# Side-chain substitutions in a minibinder against NIP7

The target is the eukaryotic 60S ribosome subunit biogenesis protein NIP7 homolog.

Target sequence: MRPLTEEETKKLFDKLAQYIGPNTAHLLQQKGTKSAGVAPFNNGKTTGNNGSNDDDDGDDGEEQNSQQTYVFRLHKNRIWYMPLRLAKLASCVAKSNLMGIGVLFAKVTHHGHVRLQVTALEYIAQYSLFKVWLKPSQEQKFLYGGHVTRAGLGRITEATPRHQKVAVFSMGDVPLGFGVAALGTLECRRCEMNSTVLFHEADVGEYLRNEARLT

Starting binder sequence: MEPLPPETARALAEEAAKDPGVVLTIRVGGGRELRFPDSPLPELWSPERRRADRRSPRYRRFLRELR

All structures and changes in binding described here are computed predictions, not experimental observations.

## 1. V22->R/L41->Y

In the starting binder, the first baseline, loop residue V22 rests against target G102, and loop residue L41 against the target's helical V204, Y207 and L208. The design ranks far worse and is set aside. It cannot be placed reliably on the target. A long charged side chain or a buried hydroxyl could each disrupt nonpolar packing, but their effects cannot be separated.

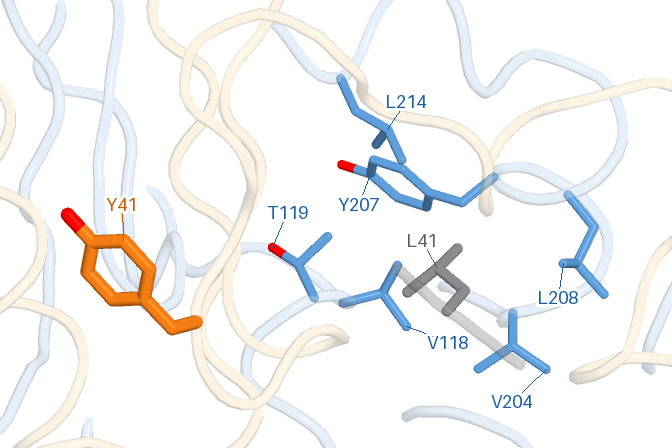
L41->Y, overlaid on the earlier pose, with target V118, T119, V204, Y207, L208 and L214 (old side chain gray, new orange, target blue). Only one of the repeated predictions is pictured each time, with dashes for its possible hydrogen bonds; the description keeps to bonds found in a majority of the models.

## 2. T25->S/L44->P

T25, in the binder's first strand, forms backbone hydrogen bonds with target M99 and G100 and lies against M99; loop residue L44 grazes target T119 and E122. Predicted affinity is essentially unchanged, and the baseline stays. S25 keeps the backbone bonds without the M99 packing, and the binder shifts, losing hydrogen bonds to target Y70 and Y123. The preserved strand pairing may matter more than these losses.

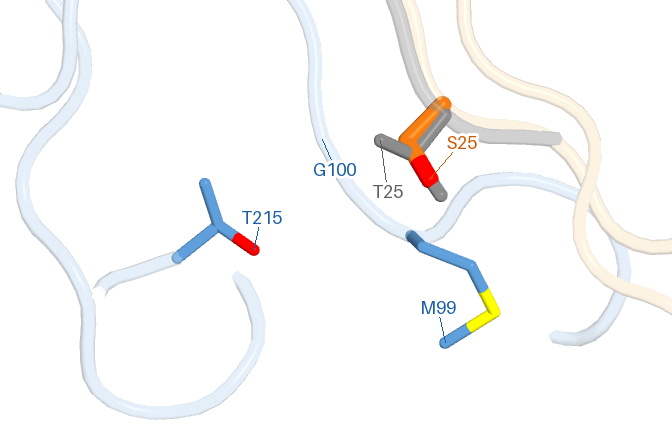
T25->S with target M99, G100 and T215.

## 3. T25->A

The same threonine, paired with target M99 and G100, now becomes alanine. The design ranks better and becomes the baseline. A25 retains both the backbone bonds and the M99 packing, while binder R50 gains a salt bridge to target E122. A methyl group plausibly suffices in this tight space, without a hydroxyl to accommodate.

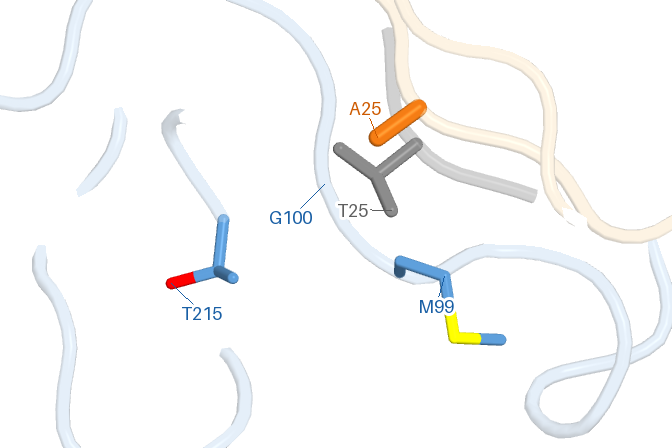
T25->A with target M99, G100 and T215.

## 4. R27->Q/L44->K

The binder's first-strand R27 hydrogen-bonds to the backbone of target S96 and N97 and lies along N97 and M99. Binder L44 skims target L121, E122, V174, P175 and V204. The pair is predicted to weaken binding and is dropped.

Q27 loses the S96 bond, and K44 finds no lasting partner. The shifted binder gains contacts through R58 and Y59, but its A25 leaves target M99. Glutamine may be too short, or lysine ill suited to a largely nonpolar patch.

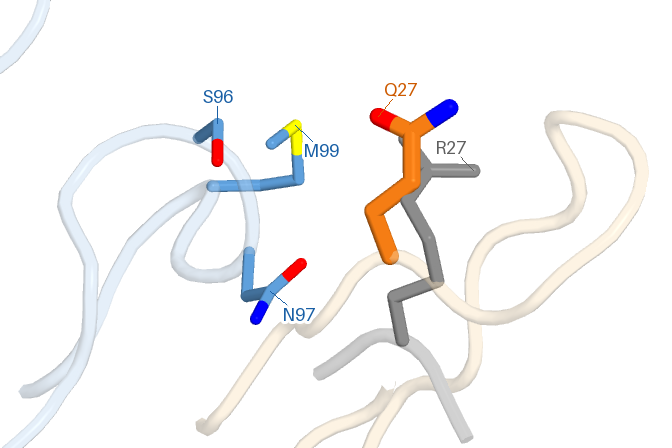
R27->Q with target S96, N97 and M99.

## 5. G21->D/R51->N

Binder loop residue G21 lightly contacts target G102 and V103, while R51, in the second helix, hydrogen-bonds to the backbone of target T33. The design ranks level with the baseline and is not retained. D21 forms a salt bridge with target K34 and a hydrogen bond with Y123, while binder N51 disengages and the pose shifts. Repulsion between D21 and target E122 may help cancel the gains.

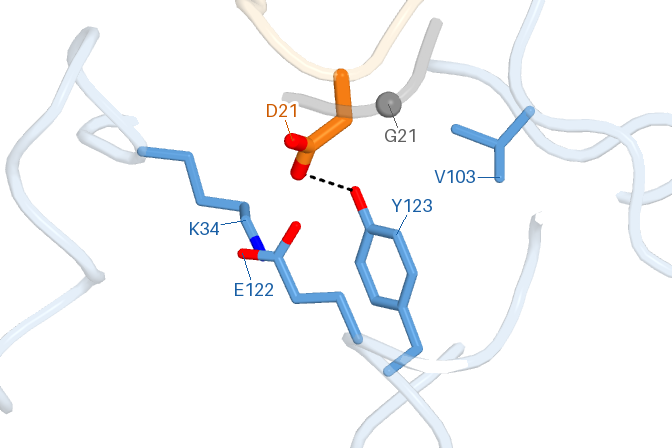
G21->D with target K34, V103, E122 and Y123.

## 6. G29->A

G29, in the binder's first strand, has no persistent contact with the target. Predicted affinity holds steady, and glycine stays. Alanine makes no lasting contact either, so its methyl group probably lies outside the interface.

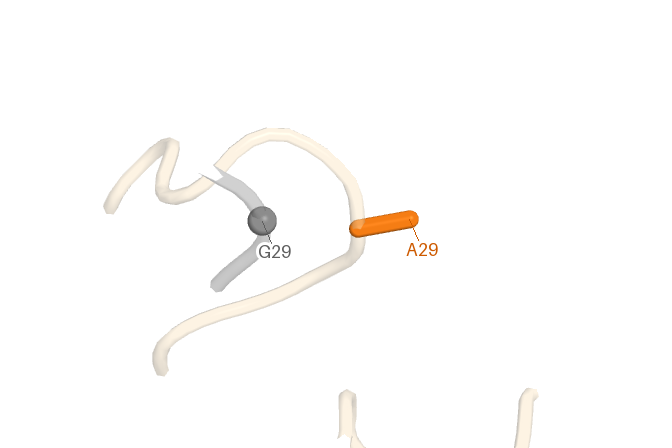
G29->A, with no target residue near enough to draw.

## 7. L24->F

L24, in the binder's first strand, sits against I101 in a target strand. The modelled interface deteriorates sharply, so leucine is kept. No dependable bound arrangement emerges, suggesting that a rigid aromatic ring cannot fit beside the paired backbones.

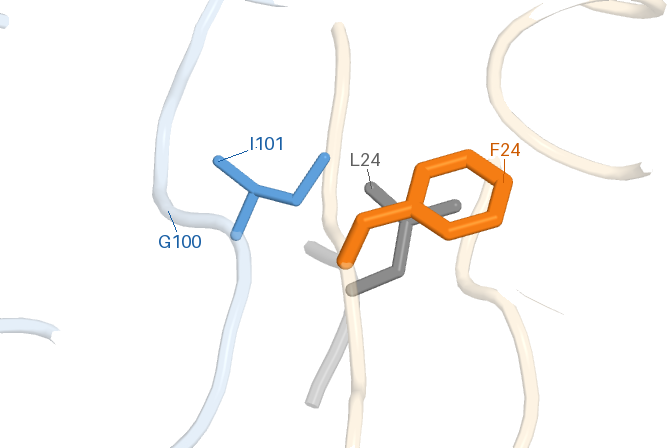
L24->F with target G100 and I101.

## 8. K18->Q

K18, in the binder's first helix, holds a positive charge near target R85. The ranking hardly moves, and the baseline stands. Q18 removes the like-charge pairing but has no stable partner, and binder W45 loses contact with target V174. The repulsion may be mild because both charged side chains are flexible.

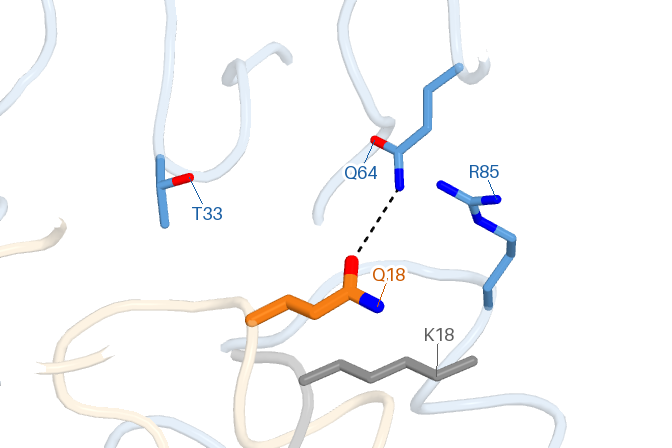
K18->Q with target T33, Q64 and R85.

## 9. R50->V

R50, in the binder's second helix, forms the salt bridge with target E122. The design is expected to bind about as well as the baseline, which remains. V50 disengages, and the binder shifts, bringing its A16 onto target L86 and its E43 onto target W80 and L104. Either the salt bridge contributes little or the new contacts compensate.

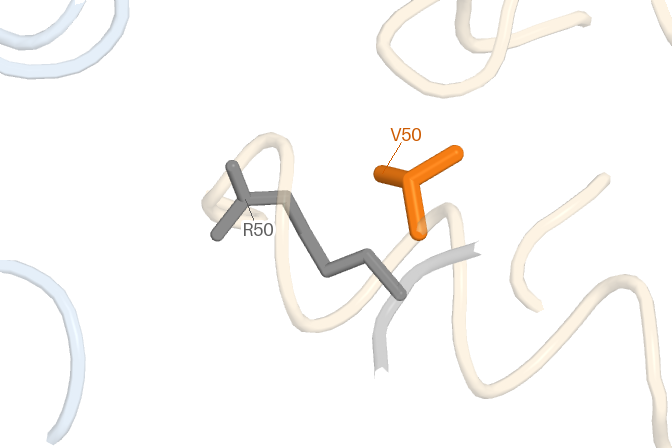
R50->V, with the old binder overlaid on the new pose and no target residue near enough to draw.

## 10. V23->T/E33->V

Binder loop residue V23 pairs its backbone with target G102, and second-strand E33 leans on target M99. The modelled interface is of similar quality, and neither substitution is carried forward. T23 adds a hydrogen bond to the G102 backbone, while V33 still meets M99. The added bond may only repay the cost of removing water from the hydroxyl.

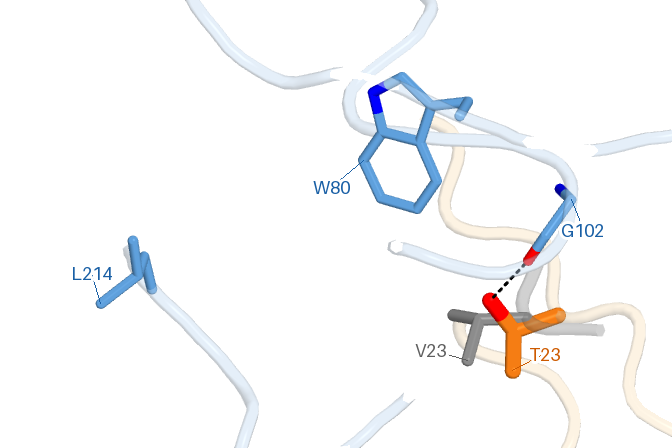
V23->T with target W80, G102 and L214.

## 11. L41->V

In the current baseline, binder L41 contacts target V204 and L208. Predicted affinity changes little, and leucine stays. As the pose adjusts, V41 settles against target Y207 and L208, suggesting that this hydrophobic surface can accept a smaller nonpolar side chain.

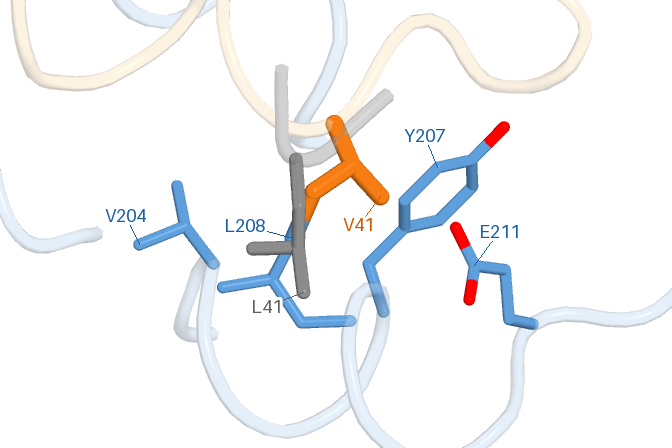
L41->V with target V204, Y207, L208 and E211.

## 12. R35->H

R35, in the binder's second strand, lies against target T215. The design is expected to be a weaker binder and is discarded. H35 only brushes target M99 and T215. The binder moves, losing packing at target S96, M99 and L214, although its D19 gains a salt bridge to target R85. Histidine probably lacks the reach that lets arginine support this edge.

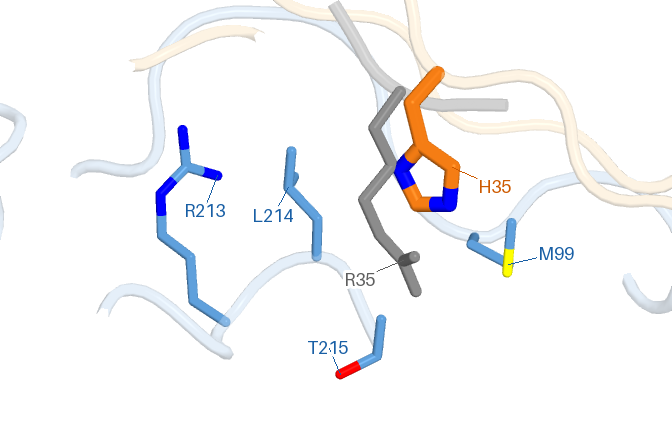
R35->H with target M99, R213, L214 and T215.

## 13. V23->H/S39->L

Both positions lie in binder loops: V23 bonds to the backbone of target G102, and S39 has marginal contact with target L208 and L214. Predicted affinity falls, leaving the baseline in place. H23 keeps the backbone bond and L39 scarcely reaches target E211, while the displaced binder loses contacts with target L214, V174 and E122. Extra bulk at either position could be responsible.

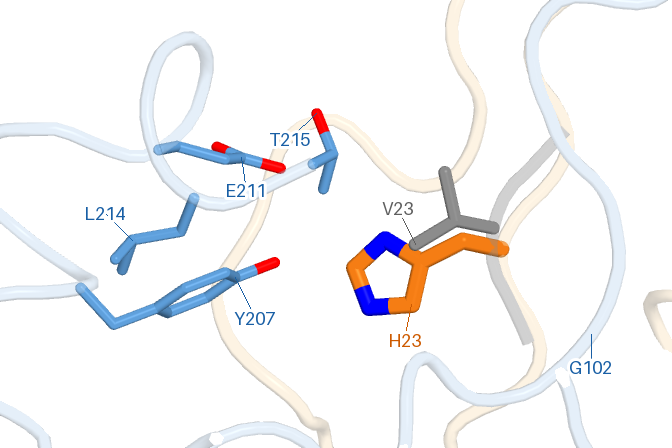
V23->H with target G102, Y207, E211, L214 and T215.

## 14. L24->I

Binder L24, in contact with target I101, is exchanged for its isomer. The design ranks worse and is not kept. I24 still meets I101, and the binder's first helix gains contacts, but packing between binder A25 and target M99 is lost, along with contacts at target L214 and V174. Branching near the backbone may disturb the strand; together with the phenylalanine result, this suggests a site sensitive to shape.

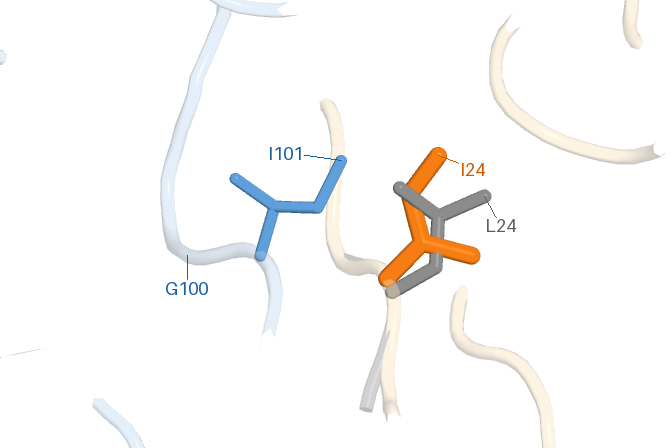
L24->I with target G100 and I101.

## 15. E43->Q/D53->Q

Neither E43, in a binder loop, nor D53, in the second helix, engages the target consistently. Predicted affinity rises substantially, and this design becomes the baseline.

Q43 hydrogen-bonds through its backbone to target E122 and nestles against E122 and P175, whereas Q53 remains unengaged. Binder A16, A25 and R35 gain packing with target L86, G100 and L214, respectively, although W45 leaves target V174. Removing negative charge plausibly lets the loop approach E122. The contacts point to position 43, but neither substitution is tested alone.

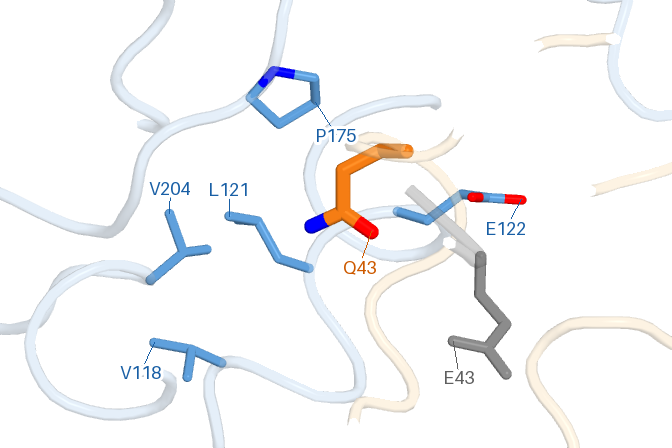
E43->Q, with the old binder overlaid on the new pose, beside target V118, L121, E122, P175 and V204.

## 16. E2->R/L41->F

Near the binder's N terminus, E2 bonds through its backbone to target N97; binder L41 now contacts target T119, V204, Y207 and L208. The design ranks about equally, so the baseline is retained. R2 preserves the backbone bond and F41 additionally reaches target V118, but binder S39 loses a hydrogen bond to target E211. Tolerance of phenylalanine suggests that the first design suffers from R22 or the tyrosine hydroxyl rather than ring size.

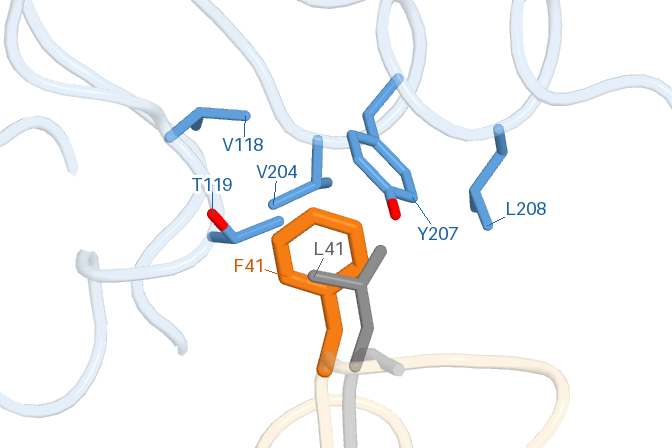
L41->F with target V118, T119, V204, Y207 and L208.

## The final design and the target's preferences

The best design carries T25->A/E43->Q/D53->Q and ranks far better than the starting binder, with a confidently predicted interface.

Final binder sequence: MEPLPPETARALAEEAAKDPGVVLAIRVGGGRELRFPDSPLPQLWSPERRRAQRRSPRYRRFLRELR

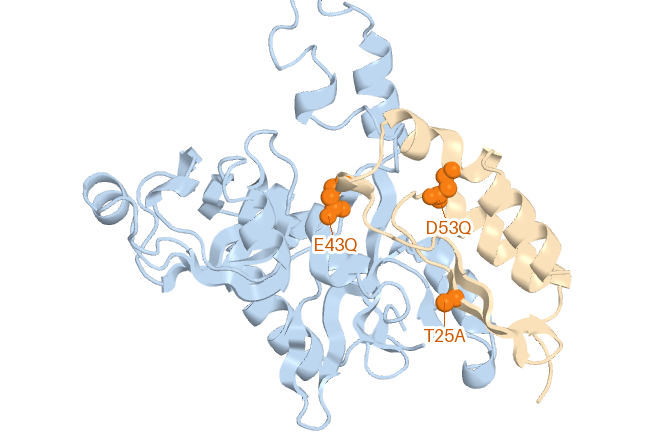
The final complex, with the target pale blue, the binder pale orange and side chains that differ from the start as orange spheres.

The predictions favor a binder whose V23, A25 and R27 pair their backbones with the target segment from N97 to G102. Along this stretch they prefer a compact residue at binder position 23, leucine at 24 and alanine at 25. Arginine's reach appears useful at 35, and possibly at 27. Alongside, binder L12, E15 and A16 cover the target helix bearing L86 and L89, although no substitution tests them.

At the target's V204, Y207 and L208 patch, the predictions accept leucine, valine or phenylalanine at binder position 41. They also favor neutral glutamines over acidic residues at 43 and 53, taken together, with Q43 lying against target E122.

The changes to avoid on this evidence are an aromatic or β-branched residue at binder position 24 and histidine at 35. The combinations V22->R/L41->Y, R27->Q/L44->K and V23->H/S39->L are also disfavored. An added hydrogen bond or salt bridge does not necessarily raise predicted affinity, so close fit along the paired strand appears the better priority.